A binder for this site on an ABC transporter domain-containing protein from Eubacteriales faces a mixed chemical problem. Exposed leucines lie among charged side chains, so it must cover nonpolar surface without leaving charges stranded away from water. The starting point is an 89-residue helical minibinder.

Target sequence: MIGFEKVSFSYPEREVIRDFSLVIPPGARIALMGPSGCGKTTLLRLLMGLERPAAGKITDPPRPVAAVFQEDRLLSHKTVLQNAALAAHREKEAAALLGRLGLCDVLAEYPAALSGGMKRRVAIVRALCTPAPLLALDEPFNGLDGQAKRQAAALILSEWTGAILLVTHLEEEAALLGAQIVPLKAL

Starting binder: MKSIDDRIEEVIRRLVDEEGKEAAKRFMRILARIMDNDSPLLRELIRDLMELDSDDDVKALAIEILYALANTGMGTRDQIERAYEELMR

Structure prediction before any mutation:
């Protein structure tokens, strides 16, 4: 099973995670919540192999991981459609999902032409088009108004059948995804 | 330990600034081989990078590619470190 087994992690001069354990069953929807700096994003990065634990281990590490991070990180020289289809190159599926988030008229545009909320929606579709056992969401709805947030959450629920690990500071976002809240404290 | 984001920028900027664009291009080819990924878009991105003629353009695109890969769970910390070690031996 995917999870954390007694994981600790530190940046220089600051311990961030101490002896953390969590099991993520297949299809589980879990929301990590806690104050700024308590290690929520760090736990996502550890799970994805972008950081190494200082102690403990990641059990059954998911590879690949579909992800939305706080920064959208779209390829500036590729179109909206190309960005959304990056991992699996399934342009027909990506176009359909982009259309469901109101982006059908910008498929051939480049990221520089998009608002921040539009870029966020492209990043969400890119993650949904990535074949993976887990979807990692780091504050995925930042920059979206309430209607856009609800539309994106509904799309995630309808199109994603694997596990979801959400980082958010808002209980309503956990509720939109039907995610069980796991609270974290800052060390 | 520096974050993966800081490590990405450090590696690419150092390679281009100290060794020139060809070192960064070689690093990216090594990393792509280590990742053993058959994505057509990844192959296209590597070709785009190889066709660039300026240090600044290579630096900017390489960083952009690595950030996008990290957001898809590719290019793990271990893979980046292995690619750098292979390049520098």
């Amino acid at each position: 099973m995917i999870g954390f087994e007694k994981v600790s992690f530190s940046y220089p001069e600051r311990e961030v995670i101490r002896d953390f354990s969590l099991v993520i069953p297949p299809g589980a929807r879990i929301a990590l919540m806690g104050p700024s700096g308590c290690g929520k994003t760090t736990l996502l990065r550890l799970l994805m192999g972008l950081e190494r634990p200082a102690a403990g281990k990641i059990t059954d590490p998911p590879r690949p991981v579909a992800a939305v991070f706080q920064e959208d990180r779209l390829l500036s020289h590729k179109t909206v459609l190309q960005n959304a289809a990056l991992a699996a190159h399934r342009e027909k599926e990506a176009a359909a999902l982009l259309g469901r988030l109101g982006l059908c008229d910008v498929l051939a545009e480049y990221p520089a032409a998009l608002s921040g909320g539009m870029k966020r929606r492209v990043a969400i579709v890119r993650a949904l088009c990535t074949p993976a056992p887990l979807l990692a969401l780091d504050e995925p709805f930042n920059g979206l108004d309430g209607q856009a947030k609800r539309q994106a959450a509904a799309l995630i629920l309808s199109e994603w059948t694997g596990a979801i690990l959400l980082v958010t500071h808002l209980e309503e976002e956990a509720a939109l995804l039907g995610a069980q809240i796991v609270p974290l404290k800052a060390l | 330990m520096k974050s993966i984001d800081d490590r990405i920028e450090e590696v690419i900027r150092r390679l281009v600034d100290e060794e020139g664009k060809e070192a960064a291009k070689r690093f990216m080819r090594i990393l792509a081989r280590i990742m053993d990924n058959d994505s057509p878009l990844l192959r296209e991105l590597i070709r785009d990078l190889m066709e660039l003629d300026s240090d600044d353009d290579v630096k900017a695109l390489a960083i952009e590619i690595l950030y996008a890969l990290a957001n898809t769970g590719m290019g793990t910390r271990d893979q980046i470190e292995r690619a750098y070690e292979e390049l520098m031996r």

Every structure and outcome here reflects a computed view of the interface, not a laboratory measurement. Each step alters the template, meaning the best design so far.

## Step 1: E64F

Under E64F, predicted binding is far worse. Glu64, in binder helix 4, lies against target Leu75 and hydrogen-bonds to the backbone and side chain of Ser76. Phenylalanine cannot make those bonds, which may explain why the variant has no reliable placement on the target.

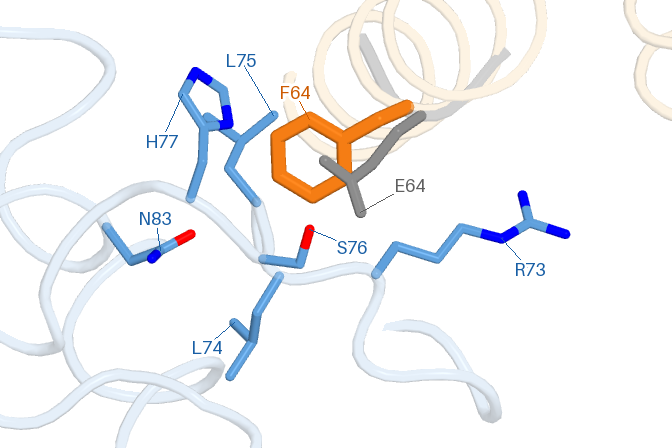
E64F overlaid on the template's pose near target Leu75, Ser76 and His77, with the old side chain gray, the new one orange and target residues blue. Each close-up shows one of several predicted models, with close polar atoms joined by dashes; the text goes by what most predictions agree on, which may be fewer bonds.

## Step 2: D78Y

The D78Y change compromises predicted affinity. Asp78, in binder helix 5, forms a salt bridge with target Arg52, whereas neutral tyrosine finds no lasting partner. Binder Ala70 and Arg77 also lose packing, suggesting that the charge pair steadies its surroundings.

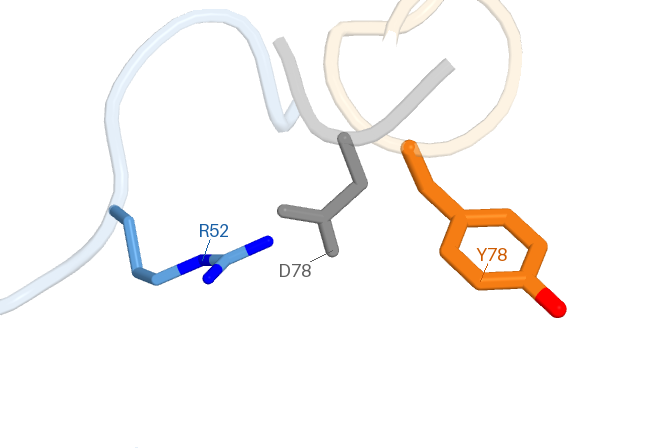
D78Y beside target Arg52.

## Step 3: Y67Q

With Y67Q, the binder's modelled hold is neither tighter nor looser. Glutamine rests against target Arg73 as the helix 4 tyrosine does, while contacts elsewhere are both gained and lost. The ring appears dispensable, but the template keeps it.

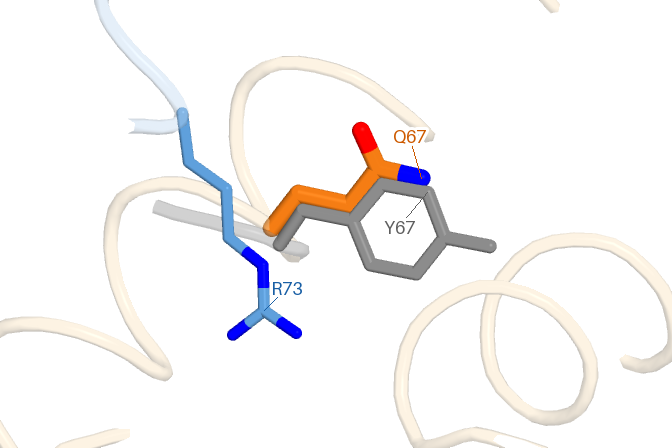
Y67Q beside target Arg73.

## Step 4: L41N+E81R

L41N+E81R greatly weakens predicted binding. Leu41, in binder helix 3, sits against target Leu86 and His89, while Glu81, in helix 5, only grazes target Arg52. The variant cannot be placed with confidence. Losing the nonpolar contact is a plausible cause, although neither change is tested alone.

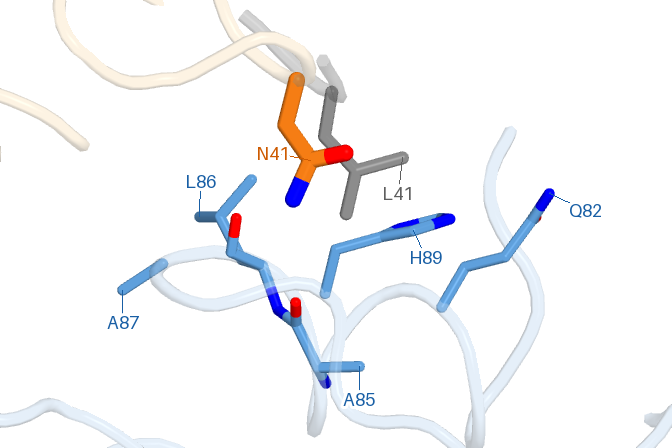
L41N overlaid on the template's pose near target Ala85, Leu86 and His89.

## Step 5: A68L

Next to the template, the A68L variant is predicted to bind about equally well. Ala68, in binder helix 4, touches target Leu75, and leucine also reaches target Leu86 and Arg126. Binder Arg77 meanwhile loses its packing against target Arg52. There seems to be room for bulk but no net reward, so alanine stays.

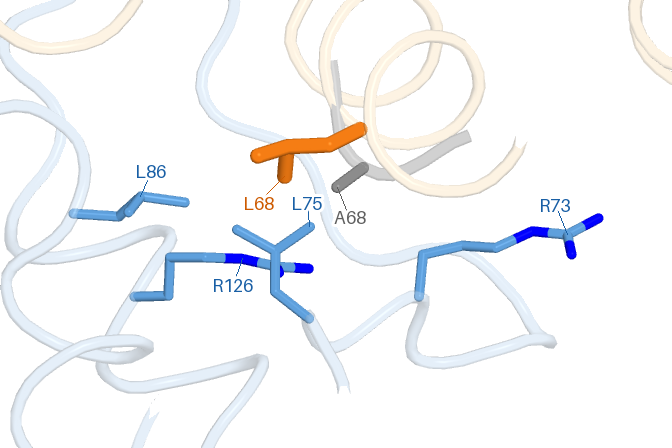
A68L among target Leu75, Leu86 and Arg126.

## Step 6: D5I

For the D5I variant, we expect weaker binding than the template's. Asp5, in binder helix 1, forms salt bridges with target Arg45 and Arg73; isoleucine merely leans on Arg73. New contacts elsewhere apparently fail to repay the lost charge pairing.

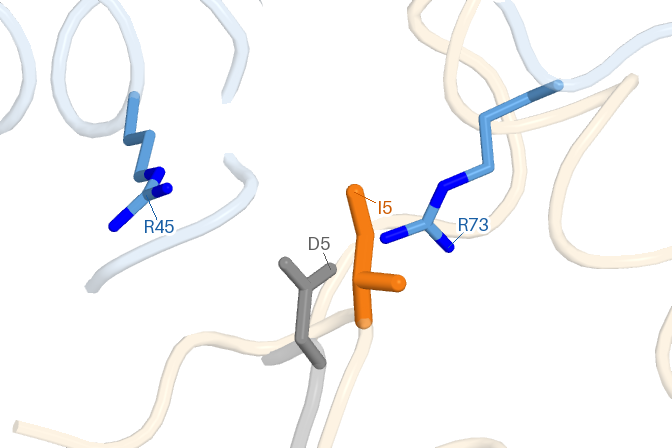
D5I beside target Arg45 and Arg73.

## Step 7: L41Q+G73M

Under L41Q+G73M, computed binding is far worse. A polar amide again replaces the leucine facing target Leu86 and His89, and methionine replaces a loop glycine that skims target Meu48 and Val65. No dependable pose emerges. The result echoes step 4, but either change could be responsible.

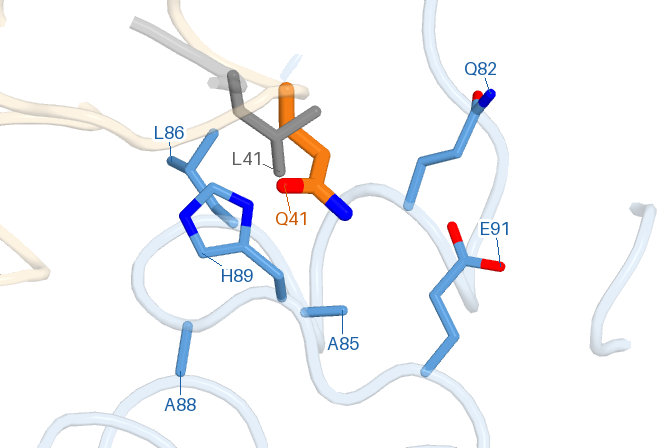
L41Q near target Gln82, Leu86 and His89.

## Step 8: L41I

The L41I change boosts predicted affinity and enters the template. Isoleucine keeps the contact with target Leu86 and trades His89 for Gln82 and Ala85, both in a target helix. It has leucine's size and nonpolar character but branches nearer the backbone, so the gain probably comes from shape.

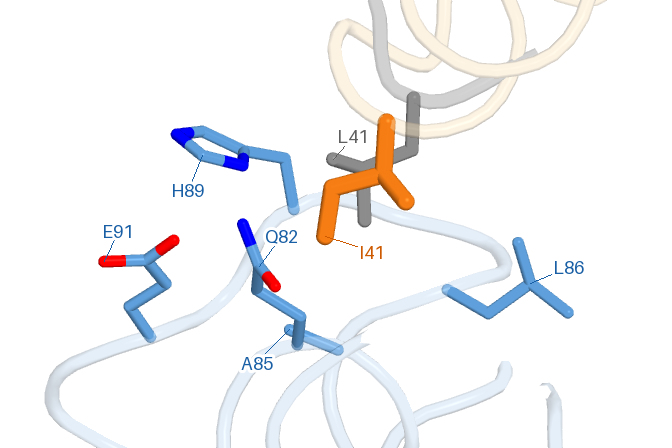
L41I among target Gln82, Ala85, Leu86 and His89.

## Step 9: Y67W

With Y67W, the modelled hold on the target is looser. Tryptophan meets target Arg73, as tyrosine and glutamine do, but other contacts rearrange. Its bulk may shift the binder, though the contacts give no clear explanation: several of the same shifts accompany the harmless Y67Q.

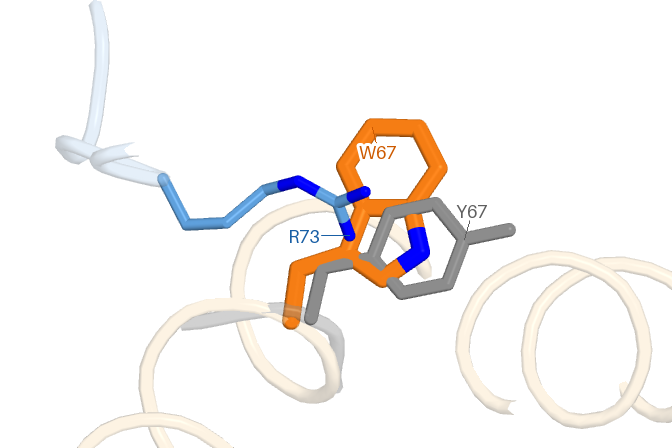
Y67W beside target Arg73.

## Step 10: K2N+N71D

K2N+N71D strengthens predicted binding, and both changes are carried forward. Asn71, in binder helix 4, touches target Phe69 and Arg73 and hydrogen-bonds to the backbone of target Glu71. Aspartate keeps the Phe69 contact and exchanges that hydrogen bond for a salt bridge with Arg73. Binder position 2, in a loop, only brushes the target before and after. The new charge pair is thus the likelier cause, but this step does not isolate it.

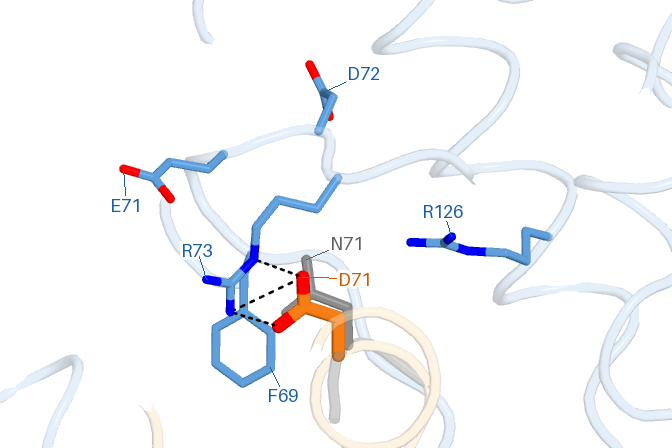
N71D among target Phe69, Glu71 and Arg73.

## Step 11: D55E

Compared with the template, the D55E variant is expected to bind about as well. Neither acid makes a persistent target contact from this helix 4 position, and the change is not kept.

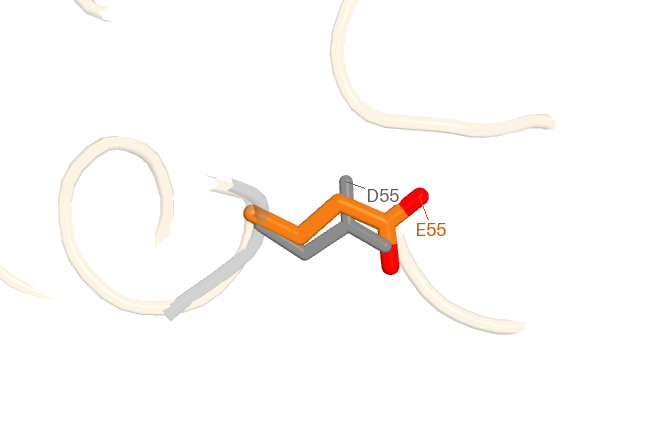
D55E, with no target residue near enough to draw.

## Step 12: D38L

For the D38L variant, we expect binding on par with the template's. Neither side chain engages the target steadily from this binder loop. Gains and losses at other positions seem to cancel, and aspartate stays.

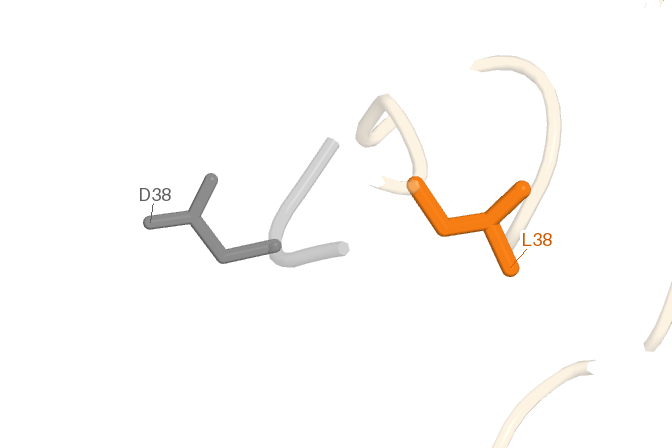
D38L, with the old binder overlaid on the new pose and no target residue near enough to draw.

## Step 13: D71E

Under D71E, predicted binding is worse. Glutamate still touches target Phe69 and Arg73, but the salt bridge with Arg73 disappears. Since the charge is the same, the extra methylene probably carries the carboxylate out of position.

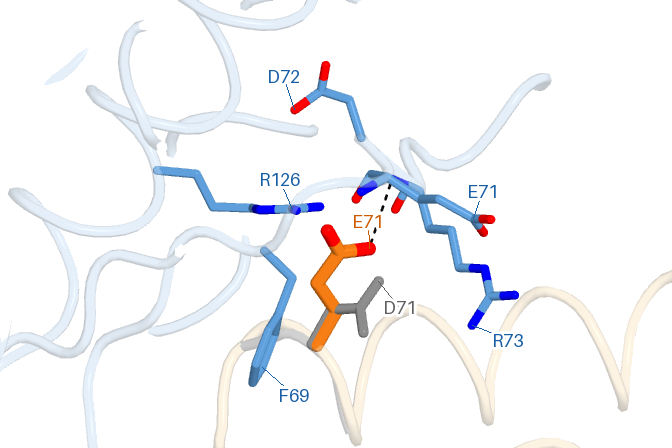
D71E among target Phe69, Glu71 and Arg73.

## Step 14: G75A

The G75A change raises computed affinity and joins the template. In this binder loop, glycine and alanine alike only graze target Leu50, so contacts do not explain the gain. Alanine restricts backbone motion and may favor the loop's bound shape.

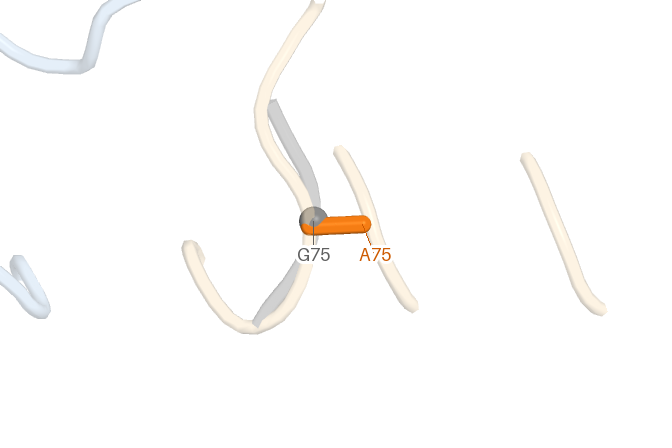
G75A, with no target residue near enough to draw.

## Step 15: S39P

With S39P, the predicted hold is far looser. Ser39, in the loop before binder helix 3, hydrogen-bonds to the backbone of target Leu86. Proline has no hydrogen-bond donor and scarcely reaches target His89. Binder Ile41 and Glu64 also lose packing, which suggests that the disturbance spreads beyond the loop.

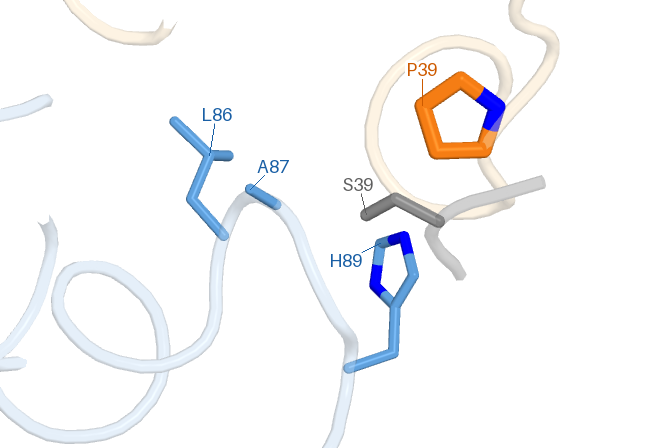
S39P near target Leu86, Ala87 and His89.

## Step 16: I65T+R77K

I65T+R77K weakens modelled binding. Position 65, in binder helix 4, has only marginal contact with target Leu75 either way. In helix 5, lysine preserves arginine's backbone hydrogen bond to target Gly49, packing against Leu50 and salt bridge with Glu51. Binder Met1 and Ser3 lose their target contacts, but the local contacts do not explain the decline, and neither change can be singled out.

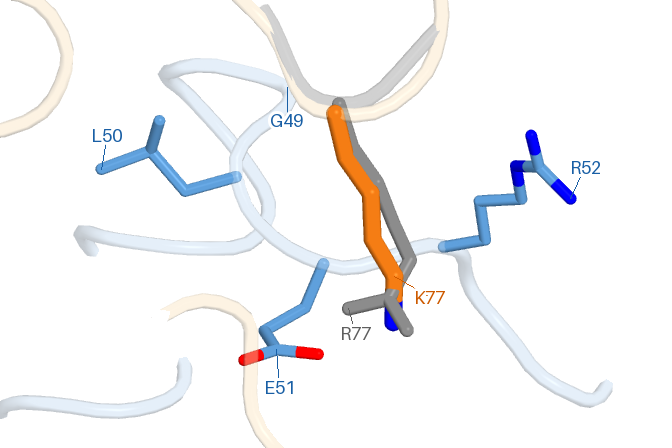
R77K beside target Gly49, Leu50, Glu51 and Arg52.

## The resulting design

The best design carries K2N+L41I+N71D+G75A. It is predicted to bind far better than the starting binder, with a confidently modelled interface.

Final sequence: MNSIDDRIEEVIRRLVDEEGKEAAKRFMRILARIMDNDSPILRELIRDLMELDSDDDVKALAIEILYALADTGMATRDQIERAYEELMR

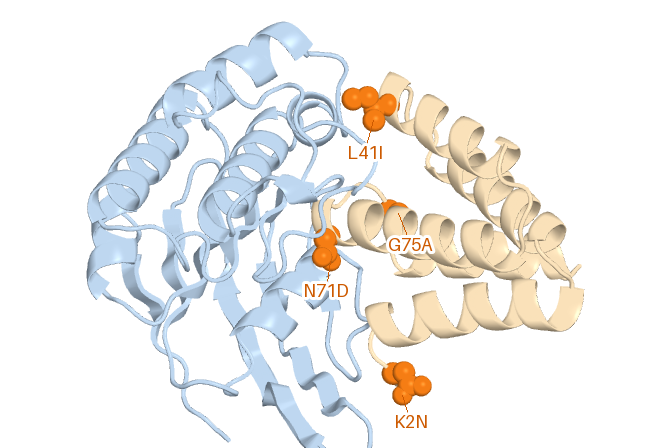
The whole final complex, with the target pale blue, the binder pale orange and side chains that differ from the start as orange spheres.

The predictions favor binder acids placed against the target's arginines: Asp5 with Arg45 and Arg73, Asp78 with Arg52, and the short Asp71 with Arg73. They also favor keeping the hydrogen bonds from binder Glu64 to target Ser76 and from binder Ser39 to the backbone of target Leu86. Binder Glu44 and Asp48 pair with target Lys78, though their importance is untested.

For nonpolar contact, isoleucine is the best residue tried at binder position 41, while binder Ile4 covers target Leu50 and binder Leu45 and Ala68 cover target Leu75. Alanine is preferred to glycine at binder position 75. On the binder, the predictions argue against replacing the acids at 5, 64 or 78 with bulky neutral residues, lengthening Asp71, and placing tryptophan at 67, proline at 39 or, probably, a polar side chain at 41.